# Designing a nanobody against a bacterial antitoxin protein

The target is a ribbon-helix-helix domain protein from Eubacteriales, annotated as the antitoxin of a toxin-antitoxin system.

Target sequence, possibly one domain of the protein: MLSKNVFIDGIERLVLEYKDKGFDMTKEKAEQWYSFMKNMSESEFNRKIDNCLMTCRRSPTMADVLDIKDNPNETQRPQIPYI

Starting nanobody (VHH): QVQLVESGGGLVQAGGSLRLSCAASGRNFDLYRMAWFRQAPGKEREFVAAVSTGGSTNYADSVKGRFTISRDNAKNTVFLQMNSLKPEDTAVYYCAAGNILSDSLAPESFAYWGQGTQVTVSS

Structure prediction before any mutation:
């Protein structure tokens, strides 16, 4: 299982970037996030934190960190042409 | 990650008092529960006191009523007020930090440790 220390180190990286944007991590919230992330490898977890830091402009939700798409089977979205 | 530095140790006569401080450096002190442990020569490291992020405290039976743990989250500092000191309180005192996902008081549940400060209580 993902080390709880590695998990908290990743959360600290999110707090650094997003605290001034409203990111708040309580014990209860950390427990819930860990329950969904505990089966990731350390490298996968750190990669998801990295991706979130590179793409999320606001305080991330757990779905933002997990990179959950609206439809898992969606393969392509049409690019809307600009006239 | 957090680095911990203890201070306030020294030599004191039995019945005296000392106040230990633990300065935490690093981010997000609020993500860590904090504890004091102690180790006398030839003995295993023993739990003394712990304080949660929310301020709930736990004490070893041997120190209840004599020691008080507190934390100042604004200053990233933990304190141990030690009153009515006895020679058997003589030890190296360690500050420890564990992540908020564990409630265990076992030393193995604490990932970060200071270098320790010596407390010597003379008769």
């Amino acid at each position: 299982m993902l080390s709880k220390n590695v998990f908290i180190d990743g959360i600290e990286r999110l707090v650094l970037e997003y605290k001034d944007k409203g990111f708040d991590m309580t014990k209860e919230k950390a427990e819930q996030w860990y329950s969904f992330m505990k089966n990731m490898s350390e490298s996968e977890f750190n990669r998801k934190i990295d991706n979130c830091l590179m793409t999320c402009r606001r305080s991330p939700t757990m779905a933002d960190v997990l990179d959950i798409k609206d439809n898992p089977n969606e393969t392509q979205r049409p690019q809307i042409p600009y006239i | 990650q957090v680095q911990l530095v203890e201070s306030g140790g020294g030599l004191v006569q039995a019945g005296g008092s000392l106040r230990l401080s633990c300065a935490a450096s690093g981010r997000n002190f609020d993500l860590y529960r904090m504890a004091w442990f102690r180790q006398a020569p030839g003995k295993e490291r023993e739990f003394v006191a712990a304080v949660s992020t929310g301020g709930s405290t736990n004490y070893a039976d041997s120190v209840k009523g004599r020691f008080t743990i507190s934390r100042d989250n604004a200053k990233n500092t933990v304190f141990l007020q030690m009153n009515s000191l006895k020679p058997e309180d003589t030890a190296v005192y360690y500050c420890a930090a564990g992540n908020i996902l564990s409630d265990s008081l076992a030393p193995e549940s604490f990932a970060y440790w200071g270098q320790g400060t010596q407390v010597t209580v003379s008769s």

Numbering runs sequentially along each chain and follows no antibody scheme. Every structure and binding outcome here is computed, and none is measured.

The site is mostly helical. The target offers nonpolar surface at F7, I8, M25, A30 and Y34, alongside polar and charged residues such as N5, E12 and K27. The nanobody meets it mainly through CDR1 and CDR3. Each variant is made from, and compared with, the best design so far, called the reference.

## 1. L31F + I100Y + A111F

In the starting nanobody, CDR1 residue L31 rests on target I8, E12 and M25. In CDR3, I100 lies against target K27, and A111 grazes target N5. Predicted binding moves sharply downward, and no reliable complex emerges. Three added rings may crowd the interface, but their effects cannot be separated.

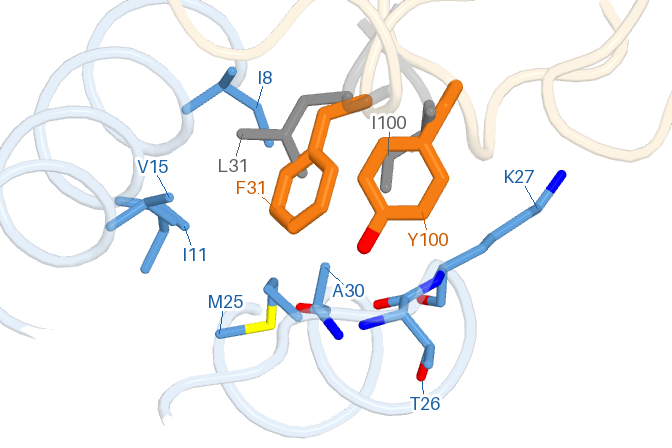
L31F and I100Y are laid onto the earlier pose, with old side chains gray, new ones orange, and target residues including I8, M25 and K27 blue. These views use one predicted model apiece and draw its polar contacts as dashes; the description keeps to bonds found in a majority of the models.

## 2. L101F

Binder L101, in CDR3, nestles among target K4, F7, I8, A30, E31 and Y34. Relative to the reference, L101F is predicted to strongly disfavor complex formation. The nanobody can no longer be placed with confidence. Since this lone mutation keeps the position hydrophobic, the likely problem is shape: a rigid ring may not fit where leucine does.

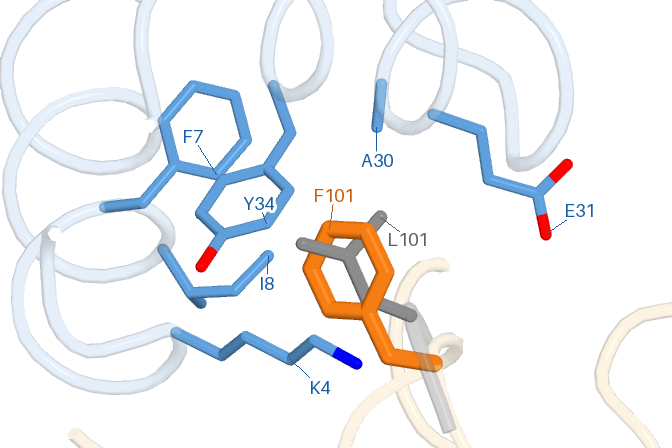
L101F is shown among target K4, F7, I8, A30, E31 and Y34.

## 3. L31Y + N99D + A111S

Binder L31 covers target I8, E12 and M25. In CDR3, N99 touches target K4 and I8 and hydrogen-bonds to N5, which binder A111 brushes. With these mutations, the nanobody is expected to bind far less readily. Its placement is uncertain, though burying a new hydroxyl or charge near target I8 could be costly.

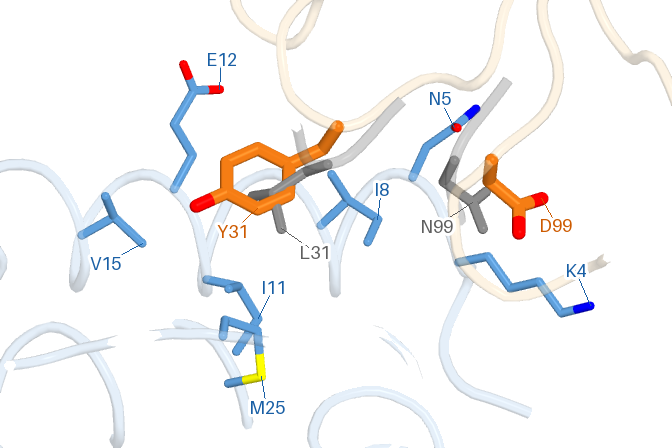
L31Y and N99D appear with target residues including N5, I8, E12 and M25.

## 4. L31H + L101N

Both binder leucines contact target I8, L31 on the side toward target M25 and L101 toward F7 and Y34. The computed direction for binding is steeply downward. No dependable arrangement is found, plausibly because polar side chains are poor substitutes for leucine against nonpolar surface.

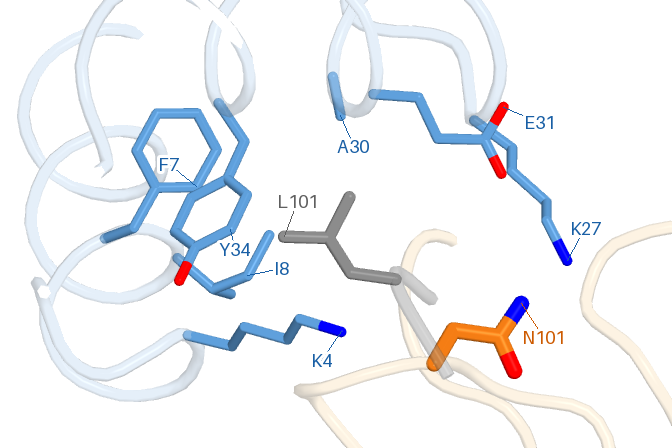
L101N is laid onto the earlier pose near target F7, I8, A30 and Y34.

## 5. L31I + N99L

Binder L31 sits against target I8, E12 and M25, while binder N99 meets K4, N5 and I8. Compared with the reference, the pair seems to weigh heavily against complex formation in the model. The new contacts are unresolved. Leucine cannot keep the hydrogen bond to target N5, and isoleucine branches closer to the backbone than leucine; either could matter.

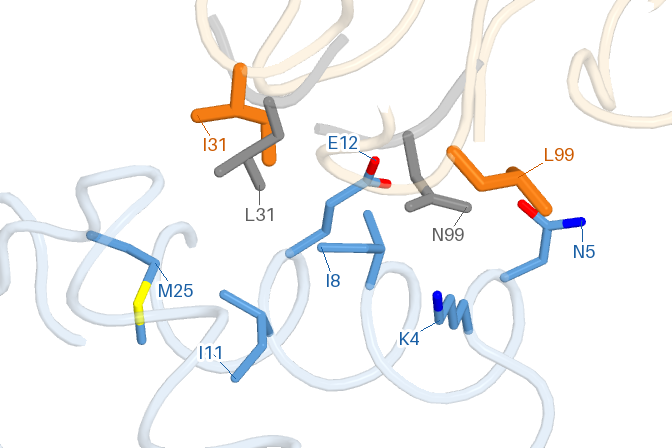
L31I and N99L are overlaid on the earlier pose beside target N5, I8, E12 and M25.

## 6. L31F + I100F + L101V

Binder L31 contacts target I8, E12 and M25, I100 leans on target K27, and L101 fills the pocket by target F7 and Y34. This variant is predicted to bind much less readily, with no trustworthy binding geometry. Valine may underfill the pocket, or the rings may be too bulky.

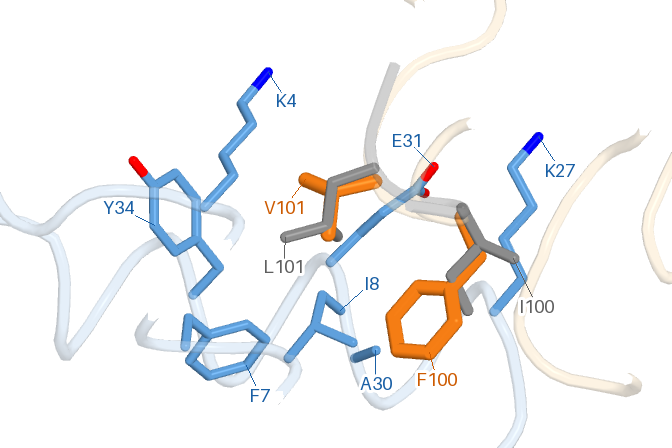
L101V and I100F are drawn with target residues including F7, I8, K27 and Y34.

## 7. N28K + N99Y + Y112H

Binder N28, in CDR1, touches target E12 and V15. Binder N99 and Y112 hydrogen-bond to target N5 and D9, respectively. Modelled binding drops a long way, and the complex is too uncertain to interpret. Replacing a compact amide with a ring beside target N5 is one possible cause.

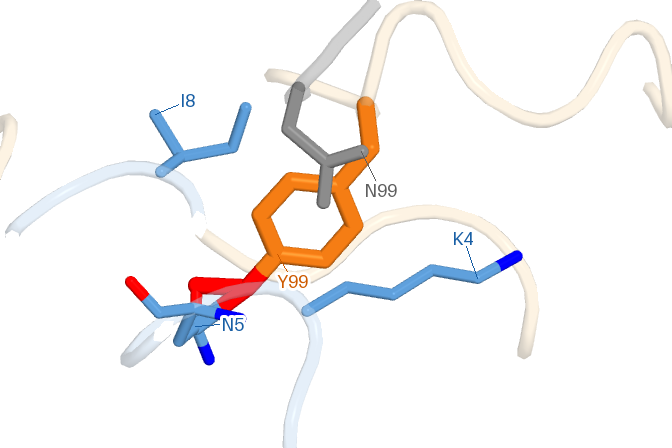
N99Y is shown with target K4, N5 and I8.

## 8. R27N + I100T + D103L

Binder R27 lies against target L16. Binder I100 and D103 both engage target K27, through packing and a salt bridge, respectively. Against the reference, these mutations are predicted to make complex formation much less favorable. No clear docking results, perhaps because target K27 loses both nonpolar cover and its charge partner.

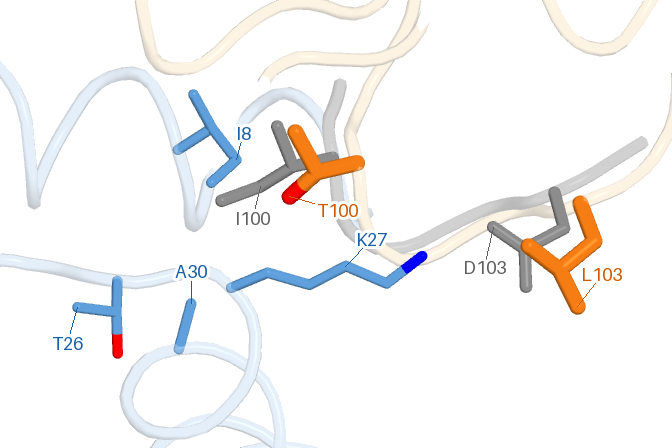
I100T and D103L are placed on the earlier pose near target I8, T26, K27 and A30.

## 9. Y32H + L101H

Binder Y32 touches target I8 and hydrogen-bonds to E12, while binder L101 occupies the pocket by target F7 and Y34. So altered, the nanobody is expected to bind far less readily, and its position is unresolved. Histidine is shorter than tyrosine and more polar than leucine, so both sites may suffer.

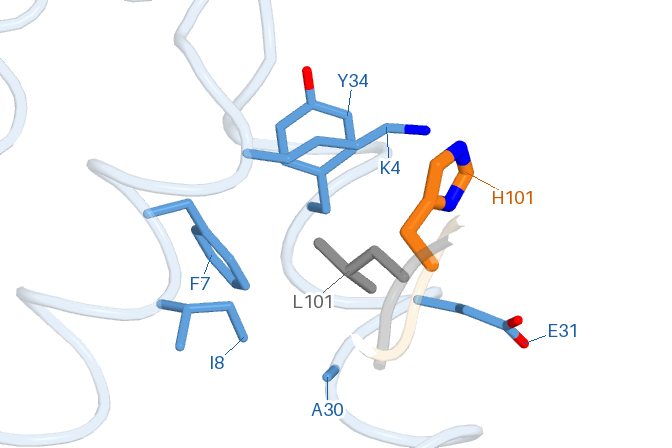
L101H is laid onto the earlier pose among target F7, I8, A30 and Y34.

## 10. N28T + I100M

Binder N28 rests on target E12 and V15, and binder I100 reaches only target K27. Predicted binding moves upward, and this variant becomes the reference.

T28 keeps the packing and adds a hydrogen bond to target E12. M100 extends across target I8, M25, T26 and K27, and binder L31 gains target I11. Flexible, unbranched methionine probably reaches surface that isoleucine cannot, although either mutation could account for the gain.

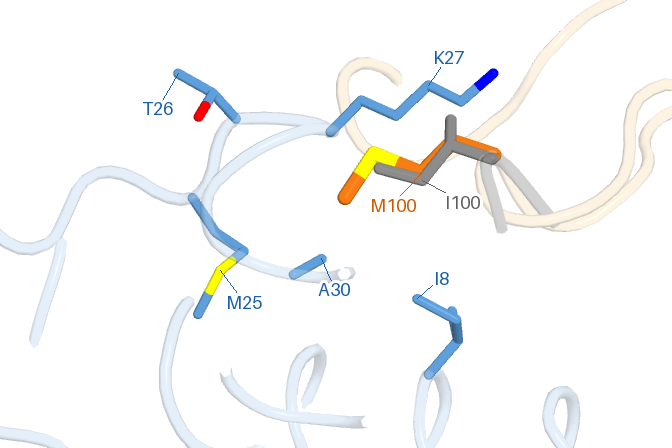
I100M appears with target I8, M25, T26, K27 and A30.

## 11. A111D

Binder A111, in CDR3, only skims target N5. Relative to the reference, A111D is predicted to favor complex formation, and it is carried forward.

D111 hydrogen-bonds to target N5, while binder Q1 loses a backbone hydrogen bond to target E12. A carboxylate is a good acceptor for an asparagine amide, which likely explains the benefit of this single mutation.

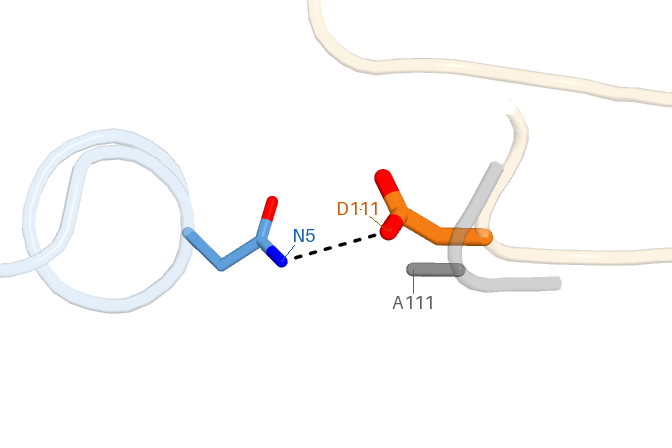
A111D is shown beside target N5.

## 12. T28E + D103W

Binder T28 touches and hydrogen-bonds to target E12, and binder D103 pairs with target K27. The mutated nanobody is computed to bind less readily, so the reference stands.

E28 contacts target E12 and V15, with a backbone hydrogen bond to E12 and a salt bridge to K19. W103 lies against target K27 but cannot pair with its charge. That loss, or repulsion between the neighboring glutamates, may outweigh the new bridge.

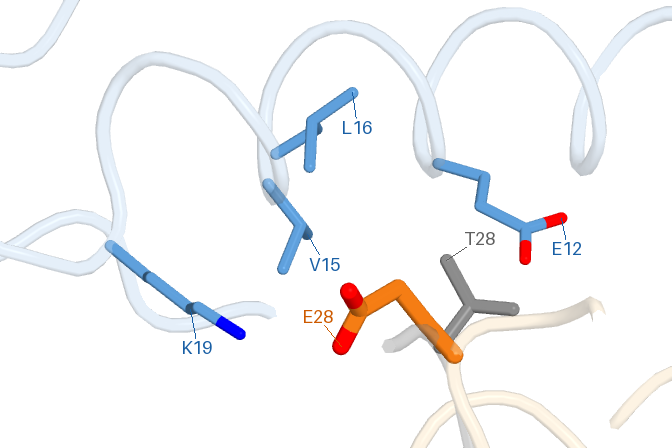
T28E is drawn with target E12, V15, L16 and K19.

## 13. D30T + M100Y + D111H

In the reference, binder D30 forms a salt bridge with target K19, M100 covers target I8, T26 and K27, and D111 hydrogen-bonds to target N5. The predicted direction for binding is sharply downward.

Y100 adds target A30 and hydrogen bonds to the backbone of M25 and T26, and H111 still bonds to target N5. However, T30 has no lasting contact, and binder L31 loses target M25. The added contacts apparently cannot repay these losses.

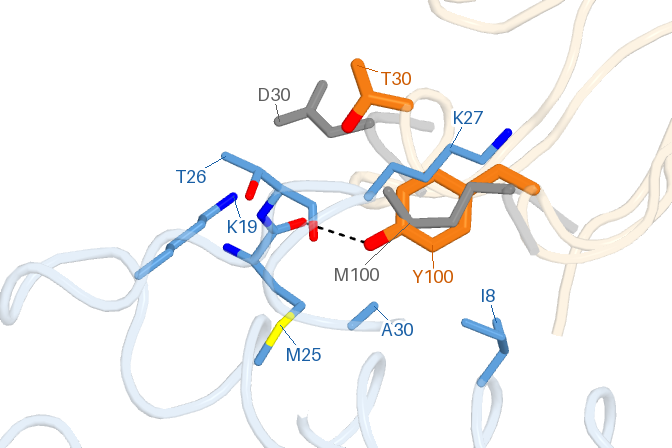
M100Y and D30T appear with target residues including K19, M25, T26 and K27.

## 14. R33T

Binder R33, in CDR1, has no persistent contact with the target. In the model, R33T seems to leave complex formation about as favorable as before, and it is not kept.

T33 also stays clear of the target. Binder N99 gains packing on target K4 and a hydrogen bond to its backbone, while binder D103 loses its bridge to target K27. These shifts may cancel, or each may matter little.

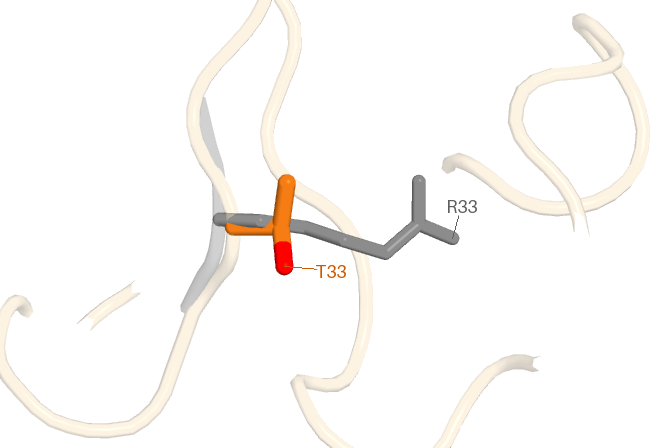
R33T is shown with no target residue near enough to draw.

## 15. L31F + Y32F + L101I

Binder L31 contacts target I8, I11, E12 and M25, Y32 hydrogen-bonds to target E12, and L101 sits in its pocket by target F7 and Y34. This variant is expected to bind much less readily.

F31 trades target I8 for V15, and F32, lacking the hydroxyl, only grazes E12. I101 keeps the same neighbors, and backbone hydrogen bonds form from it to target K4 and from binder M100 to target K27. The CDR1 losses may be responsible, though isoleucine could also fit the pocket less snugly.

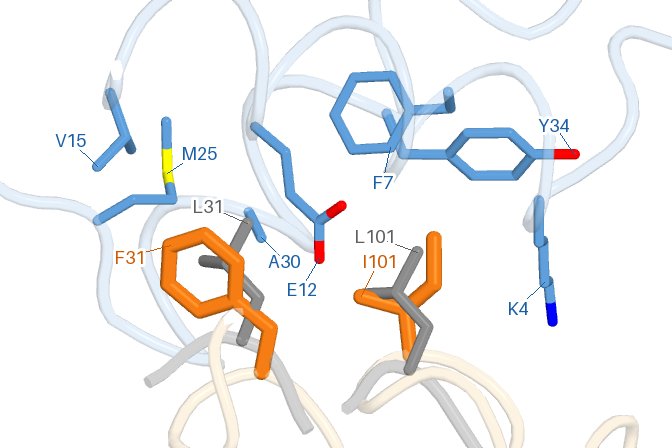
L101I and L31F are drawn with target residues including F7, V15, M25 and Y34.

## 16. R27P + Y32S

Binder R27 rests on target L16, and binder Y32 touches and hydrogen-bonds to target E12. Relative to the reference, the pair is predicted to disfavor complex formation.

P27 lies against target E12, but S32 makes no stable contact, and binder T28 loses its hydrogen bond to E12. Serine is probably too short to reach, and proline may reshape the loop.

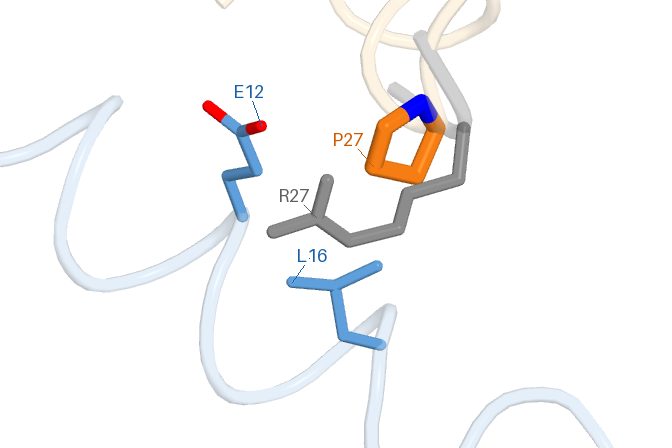
R27P is shown with target E12 and L16.

## 17. R27F + S102N + Y112R

Binder R27 contacts target L16, S102 brushes target K27, and Y112 by now has no consistent partner. Computed binding moves upward, making this variant the reference.

F27 and R112 only graze target E12, and N102 holds no regular contact. Binder Y32 regains packing on target I8, which suggests an indirect effect on how the loops sit. The mutated residues' own contacts do not explain the gain.

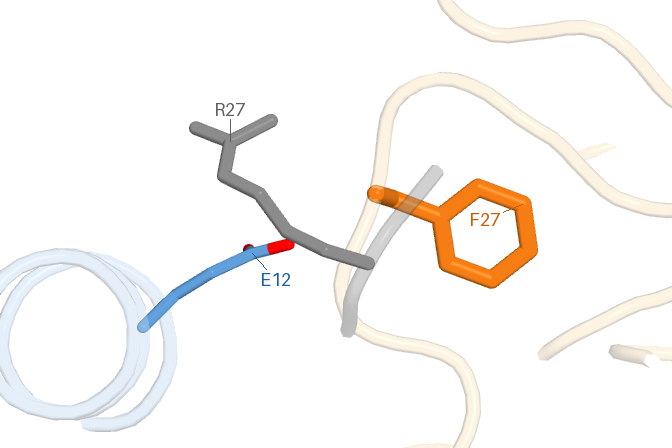
R27F appears near target E12, with the old binder laid onto the new pose.

## 18. F27R + D30L + R33T

Binder F27 skims target E12, D30 pairs with target K19, and R33 has no lasting contact. With these mutations, the nanobody is predicted to bind less readily, and the reference is retained.

R27 forms a salt bridge with target E12, and binder Y32 and N99 gain hydrogen bonds to target E12 and the K4 backbone, respectively. T33 remains uninvolved. L30 merely brushes target V15, while binder T28 loses its V15 packing and its backbone bond to E12. Losing the K19 bridge is a plausible cost, as in variant 13, but neither variant isolates it.

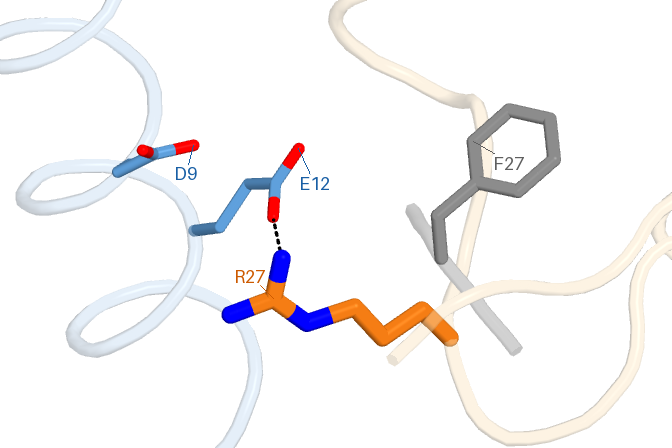
F27R is drawn with target D9 and E12.

## What this target wants

The best design is variant 17, which carries R27F + N28T + I100M + S102N + A111D + Y112R. Its predicted binding is far better than that of the starting nanobody, and its interface is modelled with moderate confidence.

Final sequence: QVQLVESGGGLVQAGGSLRLSCAASGFTFDLYRMAWFRQAPGKEREFVAAVSTGGSTNYADSVKGRFTISRDNAKNTVFLQMNSLKPEDTAVYYCAAGNMLNDSLAPESFDRWGQGTQVTVSS

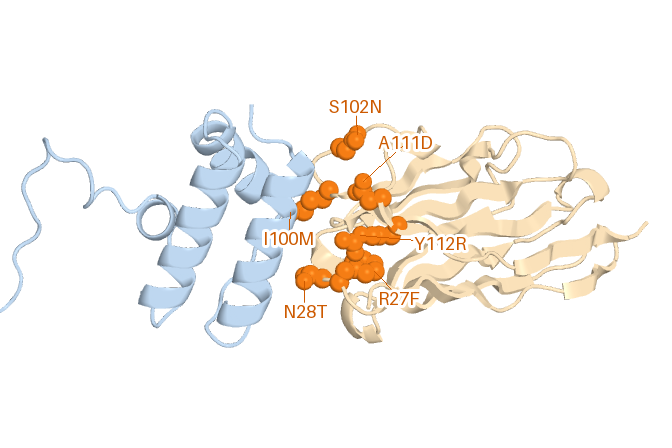
The whole final complex shows the target in pale blue and the binder in pale orange, with side chains that differ from the start as orange spheres.

The predictions favor a closely fitted nonpolar core around target I8. Binder L101 fills the pocket by target F7, A30 and Y34, L31 covers target I11 and M25, flexible M100 reaches target T26 and K27, and Y32 lies against I8 itself. The evidence is most direct at position 101, where phenylalanine alone causes a large predicted loss. Every variant that replaces L31 also fares much worse, but each carries other mutations.

Around this core, the predictions favor short polar side chains. Binder T28 meets target E12 and V15, N99 and D111 hydrogen-bond to target N5, and D30 and D103 pair with target K19 and K27. Among these, only D111 has a benefit shown in isolation, and the D103 bridge disappears in one variant with little net change.

The changes to avoid, on these predictions, are rings or polar groups in place of the core leucines, rings at binder position 100, and replacement of binder D30, Y32 or N99, with the caution that most of this evidence comes from combined mutations. Keeping the fit around target I8 and its polar partners appears to matter more than simply adding contacts.